# Reading a Helical Surface That Mixes Grease and Charge

How do you grip a surface that is greasy and charged at once? The target here is a DUF309 domain-containing protein from bacteria. Its binding site is mostly helical, with aromatic and aliphatic side chains set among acids and bases. A binder must cover the nonpolar parts snugly while giving each nearby charge a suitable partner.

The starting point is a minibinder of three helices. Every structure and every outcome below is computed by a structure prediction model; none is measured in an assay. A mutant predicted to bind better becomes the best design so far, and its swaps are carried forward. Otherwise, the best design so far stays as it is.

Target sequence: MEASGDPRLAKGVAEFNQGLYFECHETLEEVWLEEHGEDRLFYQGLIQVAAGSFKWEQGVPAGAIKLWRAGLEKLGGYPEIHLGVDLASFVRAVKGNLTEVEAACRDGQAAPALNAPALRLARGSARGAPPIKSTRKGLAGKP

Starting binder sequence: MSRRQRRERRRYERQWRELQELRDRLGIPEKELRFMRSIVRGEDDLERIRELLVDTFREAGISLDDLDELIERLAE

The predicted pose of the binder on its target:
């Protein structure tokens, strides 16, 4: 299973899903520095969401809110699946957490328990890759 | 490297230098400095940069006058 594009995306995805948000944002920043095309805002958006989650863990909800918002704005410009990542589900989960934290801050409540969003890779490639000798070359005679 | 890419790289290097000078003056921990860089790197709207940094400055006990000075230097 692999994300498309730079292999460091897969590393950043794994770091994010392990809650290693500081590491994730540094890994993805390395990719962002070399990305000058269409994916530049995608990486920046992920960096900012990871940074927001890091601030959340440090007990800085106001900073988390602003960083999640900034990242979500950038990620909102991308398809549901981008570079092999199920971005739509991730964005939905981050938005849910953002709303919950904003409400808690307005109400002077203690920090809510949040479900950690996951960066899921779309459809596992291992699903269709058994070593079956005879199946894929049955199209003999094609040019 | 294209002319545009070189301009962007110089802008990011300037942002980094200004943050390092702030760190040196105020004694900001290195991890916090790298974090500040990461959250604003690539942002070219100075008001957005200020917005993303304000809570980090407040939590670190750094004056908003120092933030405003940073923003002014980035505008030069």

## Helix 2 and the loop after it

Can the R41Y + E43Q + D55E mutant out-bind the starting design? No, it is predicted to fall far short. Binder R41 pairs with target E29, lies against W32 and L33, and makes a backbone hydrogen bond to Q44. Y41 keeps only W32 and L33. Binder E43 loses its firm hold on Q48 and K74 as glutamine, while E55 still pairs with K66. Two neutral replacements probably leave E29 and K74 short of opposite charge, though the trial can't separate the swaps.

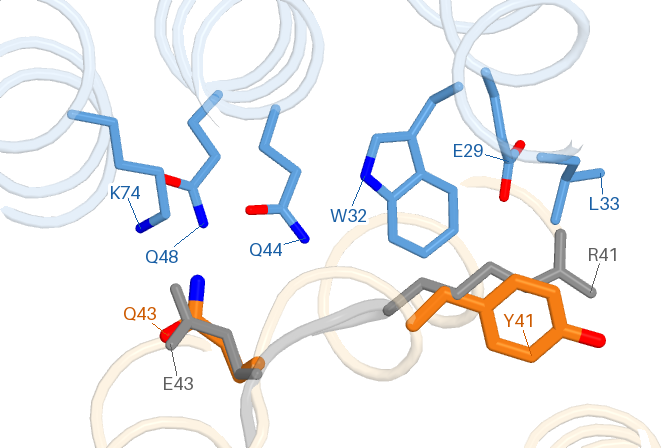
Old side chains are gray, new ones orange and target residues blue in this view of R41Y and E43Q near E29, W32, L33, Q44, Q48 and K74. The close-ups each come from a single predicted structure, whose polar contacts are dashed; some don't hold up in repeat predictions, and the text doesn't count them.

May I ask whether the S38N + R41K + E43L mutant binds the target more or less avidly than the best design so far? Far less avidly, by prediction. S38 had touched H25 and hydrogen-bonded to E29, with R41 and E43 making the contacts described above. Now the model can't settle where any of the three new side chains sits. Leucine can't offer K74 a negative charge, which may contribute, but K41 keeps its positive charge, so the share of blame is unclear.

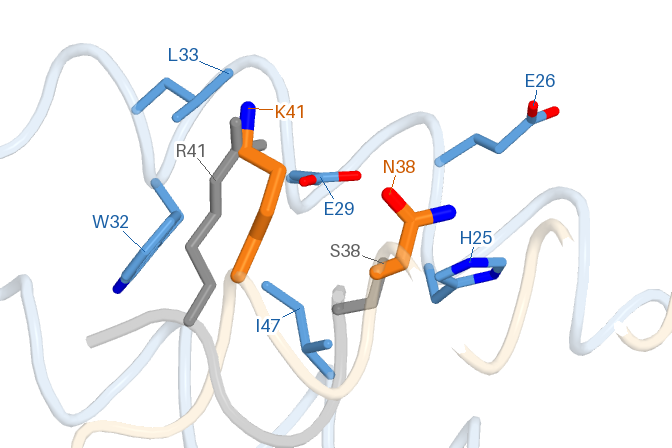
S38N and R41K are shown near target residues H25, E26, E29, W32, L33 and I47.

## Helix 3 beside K66

I'm curious, and would welcome your insight: does V54E + E59Q + E76A leave the target bound more firmly than the best design so far does? Yes, more firmly, the model predicts. V54 had only grazed target K66; E54 forms a salt bridge with it. Binder E59 had rested on V60, whereas the Q59 side chain hydrogen-bonds to the backbone of G59. Position 76 has no steady target contact before or after. Opposite charges at E54 and K66 plausibly help, but the swaps arrive together and some contacts elsewhere are lost. All three are carried forward.

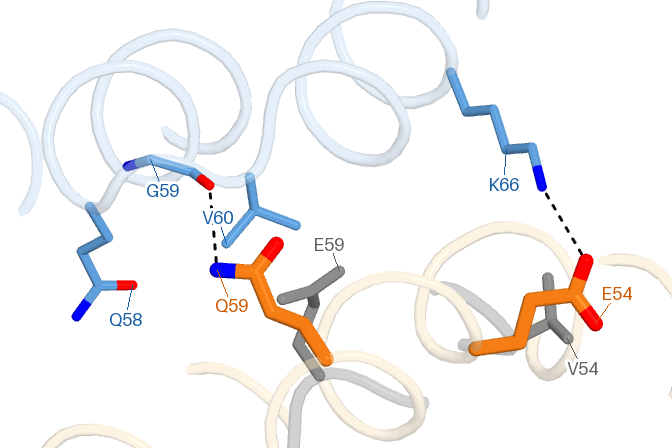
V54E and E59Q are shown near target residues Q58, G59, V60 and K66.

Rate E51D: helps, hurts, or neutral? Neutral, by prediction. E51 lies along target K66. The shorter D51 does too, and adds a salt bridge and a backbone hydrogen bond to the same lysine. Yet the outcome hardly moves, perhaps because E54 and D55 already give K66 negative partners. The best design so far keeps E51.

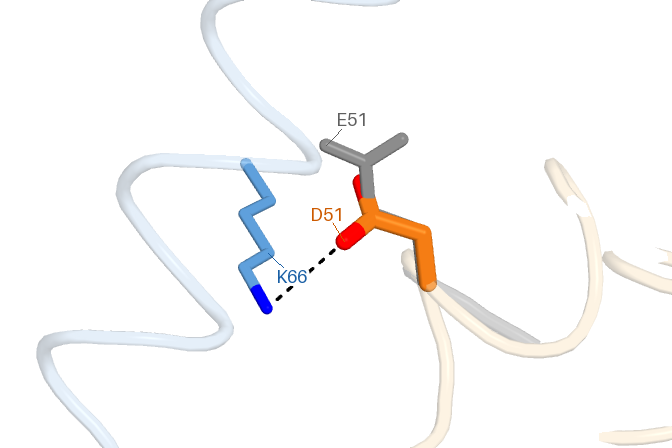
E51D is shown beside target residue K66.

Pick the right word for the predicted binding of the R41K + R48E + D55L mutant: stronger or weaker? Weaker, by a wide margin. R48 pairs with target E73, although it also sits near the like-charged K74. D55 pairs with K66 and rests on A62 and G63. In the mutant, none of the three new side chains has a settled position. E48 would put like charge near E73, and L55 can't pair with K66; either could hurt, and so could losing R41.

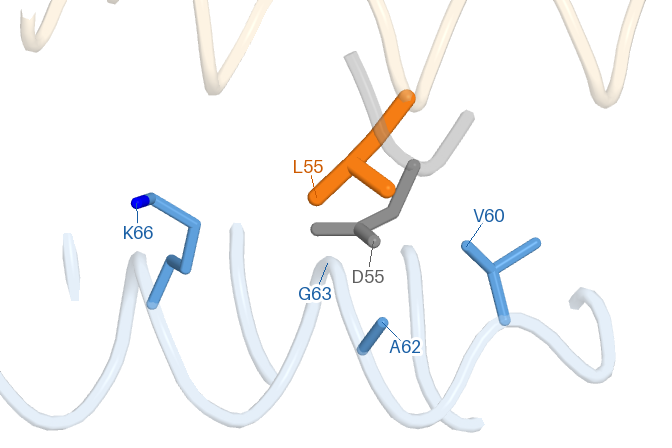
D55L is shown near target residues V60, A62, G63 and K66.

## The nonpolar face of helix 2

Can the K31R + F35H + R48V mutant out-bind the best design so far? No, it is expected to fall far short. F35 had covered A51, F54, K55 and L67; H35 is left with a hydrogen bond to H25. R31 loses K31's contacts with F22 and F54, V48 loses the E73 salt bridge, and the whole pose shifts. Polar histidine is probably a poor match for this greasy patch, but the other two swaps may share the damage.

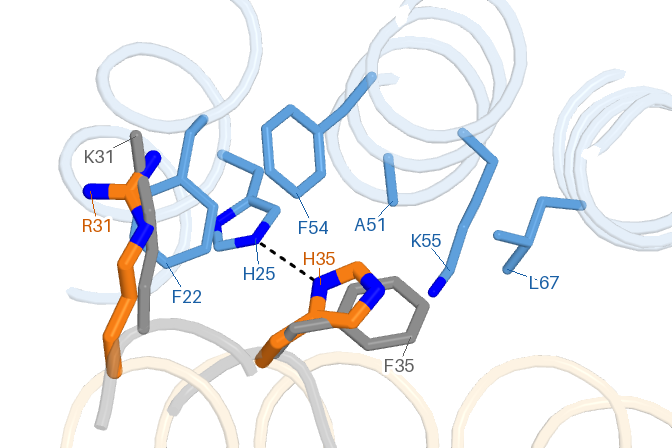
K31R and F35H are shown near target residues F22, H25, A51, F54, K55 and L67.

May I ask whether the E32K + R34M + I39L mutant is predicted to bind more or less avidly than the best design so far? Far less avidly. E32 had paired with target K55 and hydrogen-bonded to Q58, R34 had paired with E26 and touched F22, and I39 had rested on L67. No replacement finds a reliable position in the model. K32 would face K55 with like charge and M34 can't pair with E26, so lost charge matching is a likely contributor, alongside whatever I39L does.

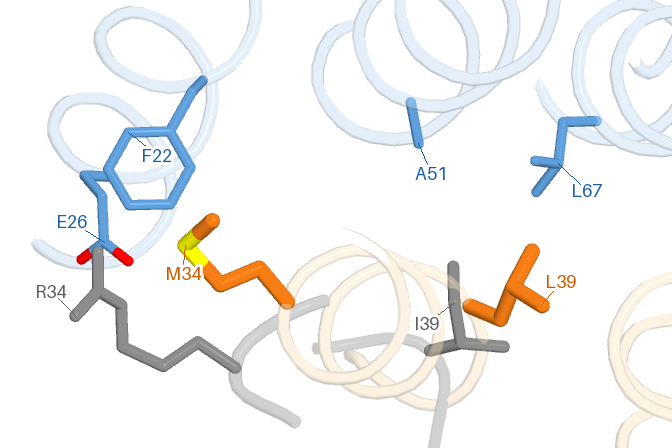
R34M and I39L are shown near target residues F22, E26, A51 and L67.

I'm curious about a lone swap, and would value your view: does I39M leave the target bound more firmly than the best design so far does? No, far less firmly, according to the model. I39 rests on target L67, while M39 has no dependable placement. Both side chains are nonpolar, so greasiness alone can't explain the fall. The spot may depend on isoleucine's compact, branched shape.

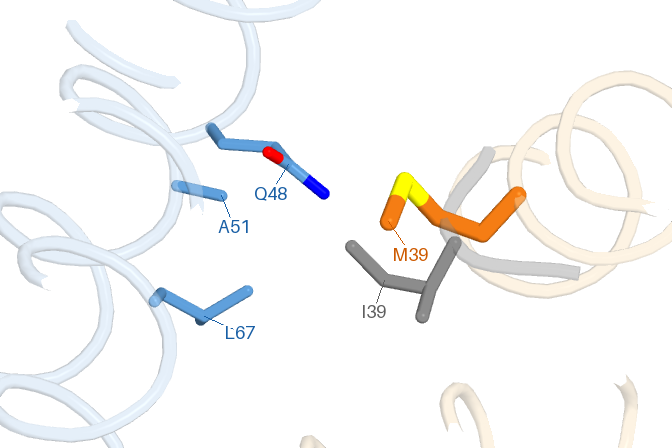
I39M is shown near target residues Q48, A51 and L67.

Rate F35L + I39V + L52W: helps, hurts, or neutral? Predicted to hurt, though less severely than I39M alone. L35 gains H25 but loses L67, V39 only brushes L67, and W52 keeps L52's contacts with K66 and L67. New contacts appear on helix 1, while E43 and E54 lose their salt bridges with K74 and K66. The smaller side chains at 35 and 39 may cover L67 less well, but the trial doesn't isolate them.

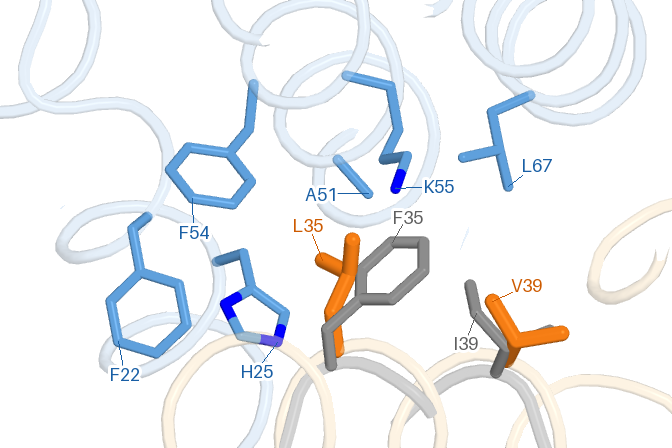
F35L and I39V are shown near target residues F22, H25, A51, F54, K55 and L67.

## Between K66 and H25

Pick the right word for the E51G mutant's predicted binding: stronger or weaker? Weaker, and by a lot. E51's side chain had lain along target K66; G51 has only a backbone hydrogen bond to it. Contacts gained elsewhere, including E8 with R40, don't rescue the prediction. Glycine brings no side chain to cover the lysine, which is the likeliest reason.

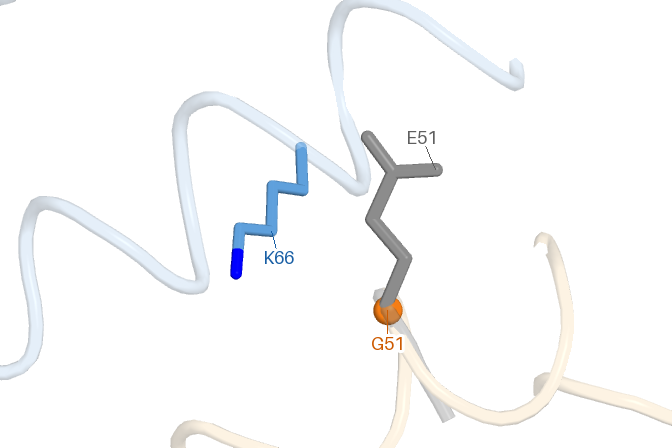
E51G is shown beside target residue K66.

Can the I39M + E43Q + L52N mutant out-bind the best design so far? No, the prediction puts it far behind. I39 and L52 had both rested on L67, L52 had also touched K66, and E43 had held Q48 and K74. All three new side chains lack a settled position. I39M is already predicted to be very costly alone, so this trial says little about how much polar N52 or neutral Q43 adds.

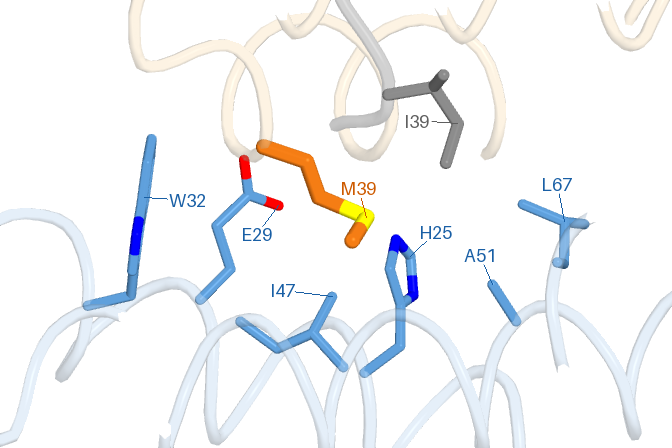
I39M is laid onto the earlier design's pose, near target residues H25, E29, W32, I47, A51 and L67.

May I ask whether the S38R mutant binds more or less avidly than the best design so far? Far less avidly, in the model's estimate. S38 makes only light contact with target H25, E29 and I47, and R38 can't be placed with any certainty. Arginine's charge could suit E29, so bulk is the more likely problem: a small side chain has become a long one.

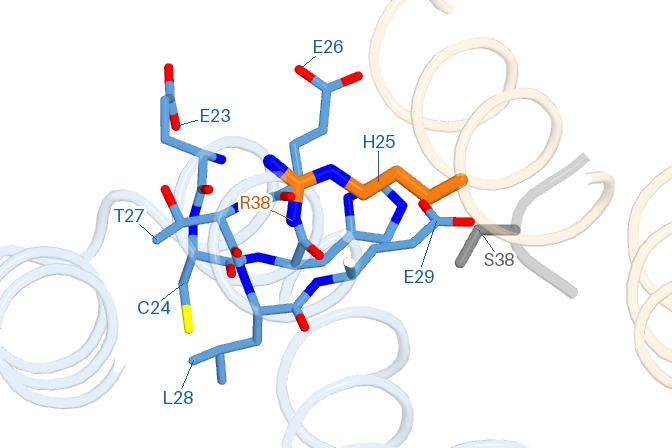
S38R is laid onto the earlier design's pose, near target residues E23, C24, H25, E26, T27, L28 and E29.

I'm curious, and would appreciate your insight: does T56W leave the target bound more firmly than the best design so far does? No, just about as firmly, by prediction. T56 touches K55; W56 reaches F54, K55 and L67. Meanwhile F35 loses its contacts with K55 and L67. The large aromatic may simply take over surface that F35 had covered, so gain and loss roughly cancel.

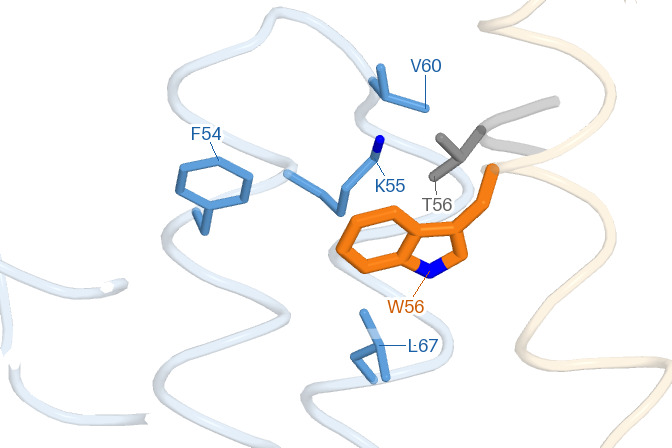
T56W is shown near target residues F54, K55, V60 and L67.

## The centre and the edges

Rate F35M: helps, hurts, or neutral? Predicted to help. M35 gives up F35's contacts with K55 and L67 but keeps A51 and F54 and adds F22 and H25. Helix 1 gains contacts with H36, R40 and W32, although E54 loses its salt bridge with K66. Methionine stays nonpolar while being slimmer and more flexible than phenylalanine, which may suit this patch. F35M is carried forward.

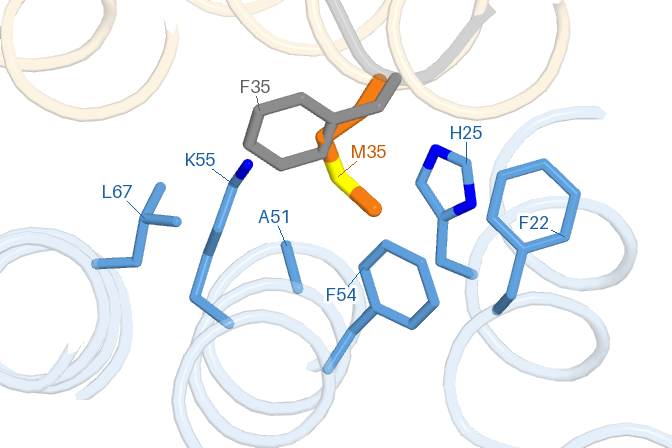
F35M is shown near target residues F22, H25, A51, F54, K55 and L67.

Pick the right word for the predicted binding of the Y12F + R41S + E43K mutant: stronger or weaker? Weaker, by a large margin. Y12 rests on W32 and L33 and hydrogen-bonds to R40, a bond phenylalanine can't make. S41 can't pair with E29, and K43 would meet K74 with like charge. None of the new side chains is placed with confidence. Lost polar and charged partners probably matter, but their shares can't be told apart.

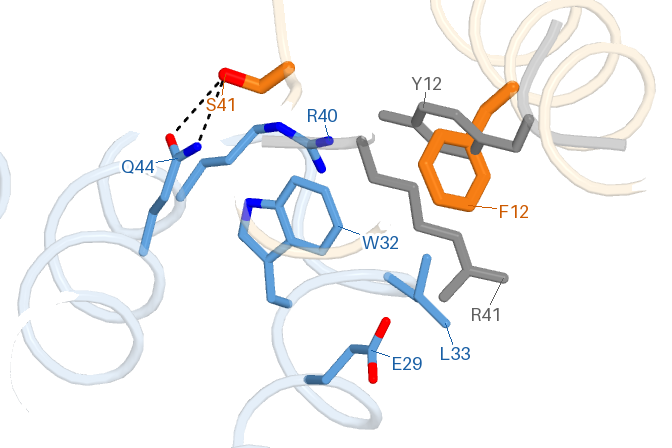
Y12F and R41S are shown near target residues E29, W32, L33, R40 and Q44.

Can the R48Q + E51D + Q59E mutant out-bind the best design so far? No, it is predicted to fall far short. Q48 loses the salt bridge with target E73, and E59 has a weaker hold on V60 than Q59 had. D51 adds a salt bridge with K66, and E54 regains its own. E51D looked neutral alone in an earlier background, so suspicion falls on the other two swaps, perhaps on the charge lost at 48.

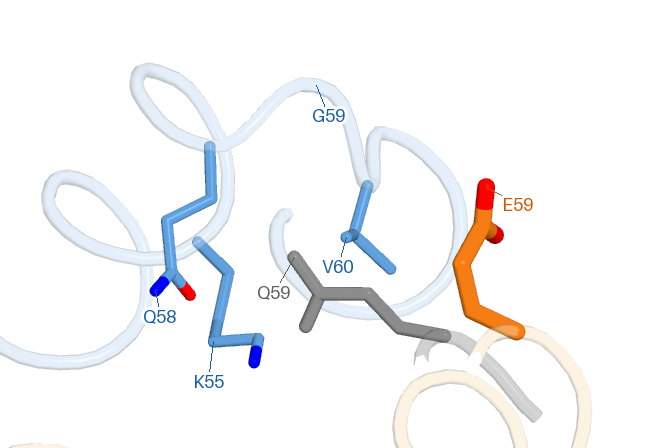
Q59E is shown near target residues K55, Q58, G59 and V60.

May I ask whether the L26Y + I28V + E51D mutant binds more or less avidly than the best design so far? More avidly, the model predicts. Positions 26 and 28 have no steady target contact before or after. D51 keeps E51's contacts with K66 and adds a salt bridge, E54 regains its salt bridge there, and R37 loses one with E26. The same gains at K66 accompany the R48Q mutant's poor prediction, so the contacts don't fully explain this result. All three swaps are carried forward.

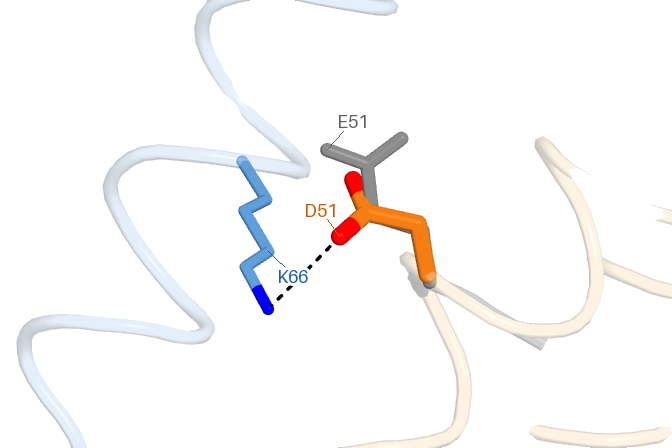
E51D is shown beside target residue K66.

This mutant is the overall best, predicted to bind far better than the starting design. It combines L26Y, I28V, F35M, E51D, V54E, E59Q and E76A.

Final binder sequence: MSRRQRRERRRYERQWRELQELRDRYGVPEKELRMMRSIVRGEDDLERIRDLLEDTFRQAGISLDDLDELIERLAA

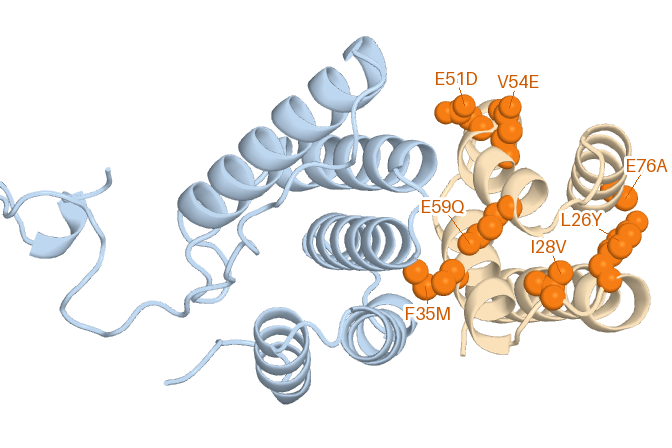
The whole final complex shows the target in pale blue and the binder in pale orange, with side chains that differ from the start as orange spheres.

## What this target wants from a binder

The predictions favor a nonpolar core on helix 2. Position 39 wants isoleucine: methionine alone is very costly there, and leucine and valine appear only in losing combinations. Position 35 favors flexible, nonpolar methionine over phenylalanine, while histidine and leucine fare poorly in mixed company. Position 38 should stay small; arginine is clearly disfavored.

Around that core, charges should be matched. The best design keeps R41 for E29, R34 for E26, E32 for K55, E43 for K74 and R48 for E73. Every mutant that alters one of these is predicted to do far worse, but always with other swaps, so each position's own weight remains uncertain. Near K66, acids at 51, 54 and 55 fit well. At 51, aspartate and glutamate look interchangeable alone, whereas glycine is to be avoided.

Finally, more contact isn't automatically better: tryptophan at 56 reaches further, yet is predicted to gain nothing.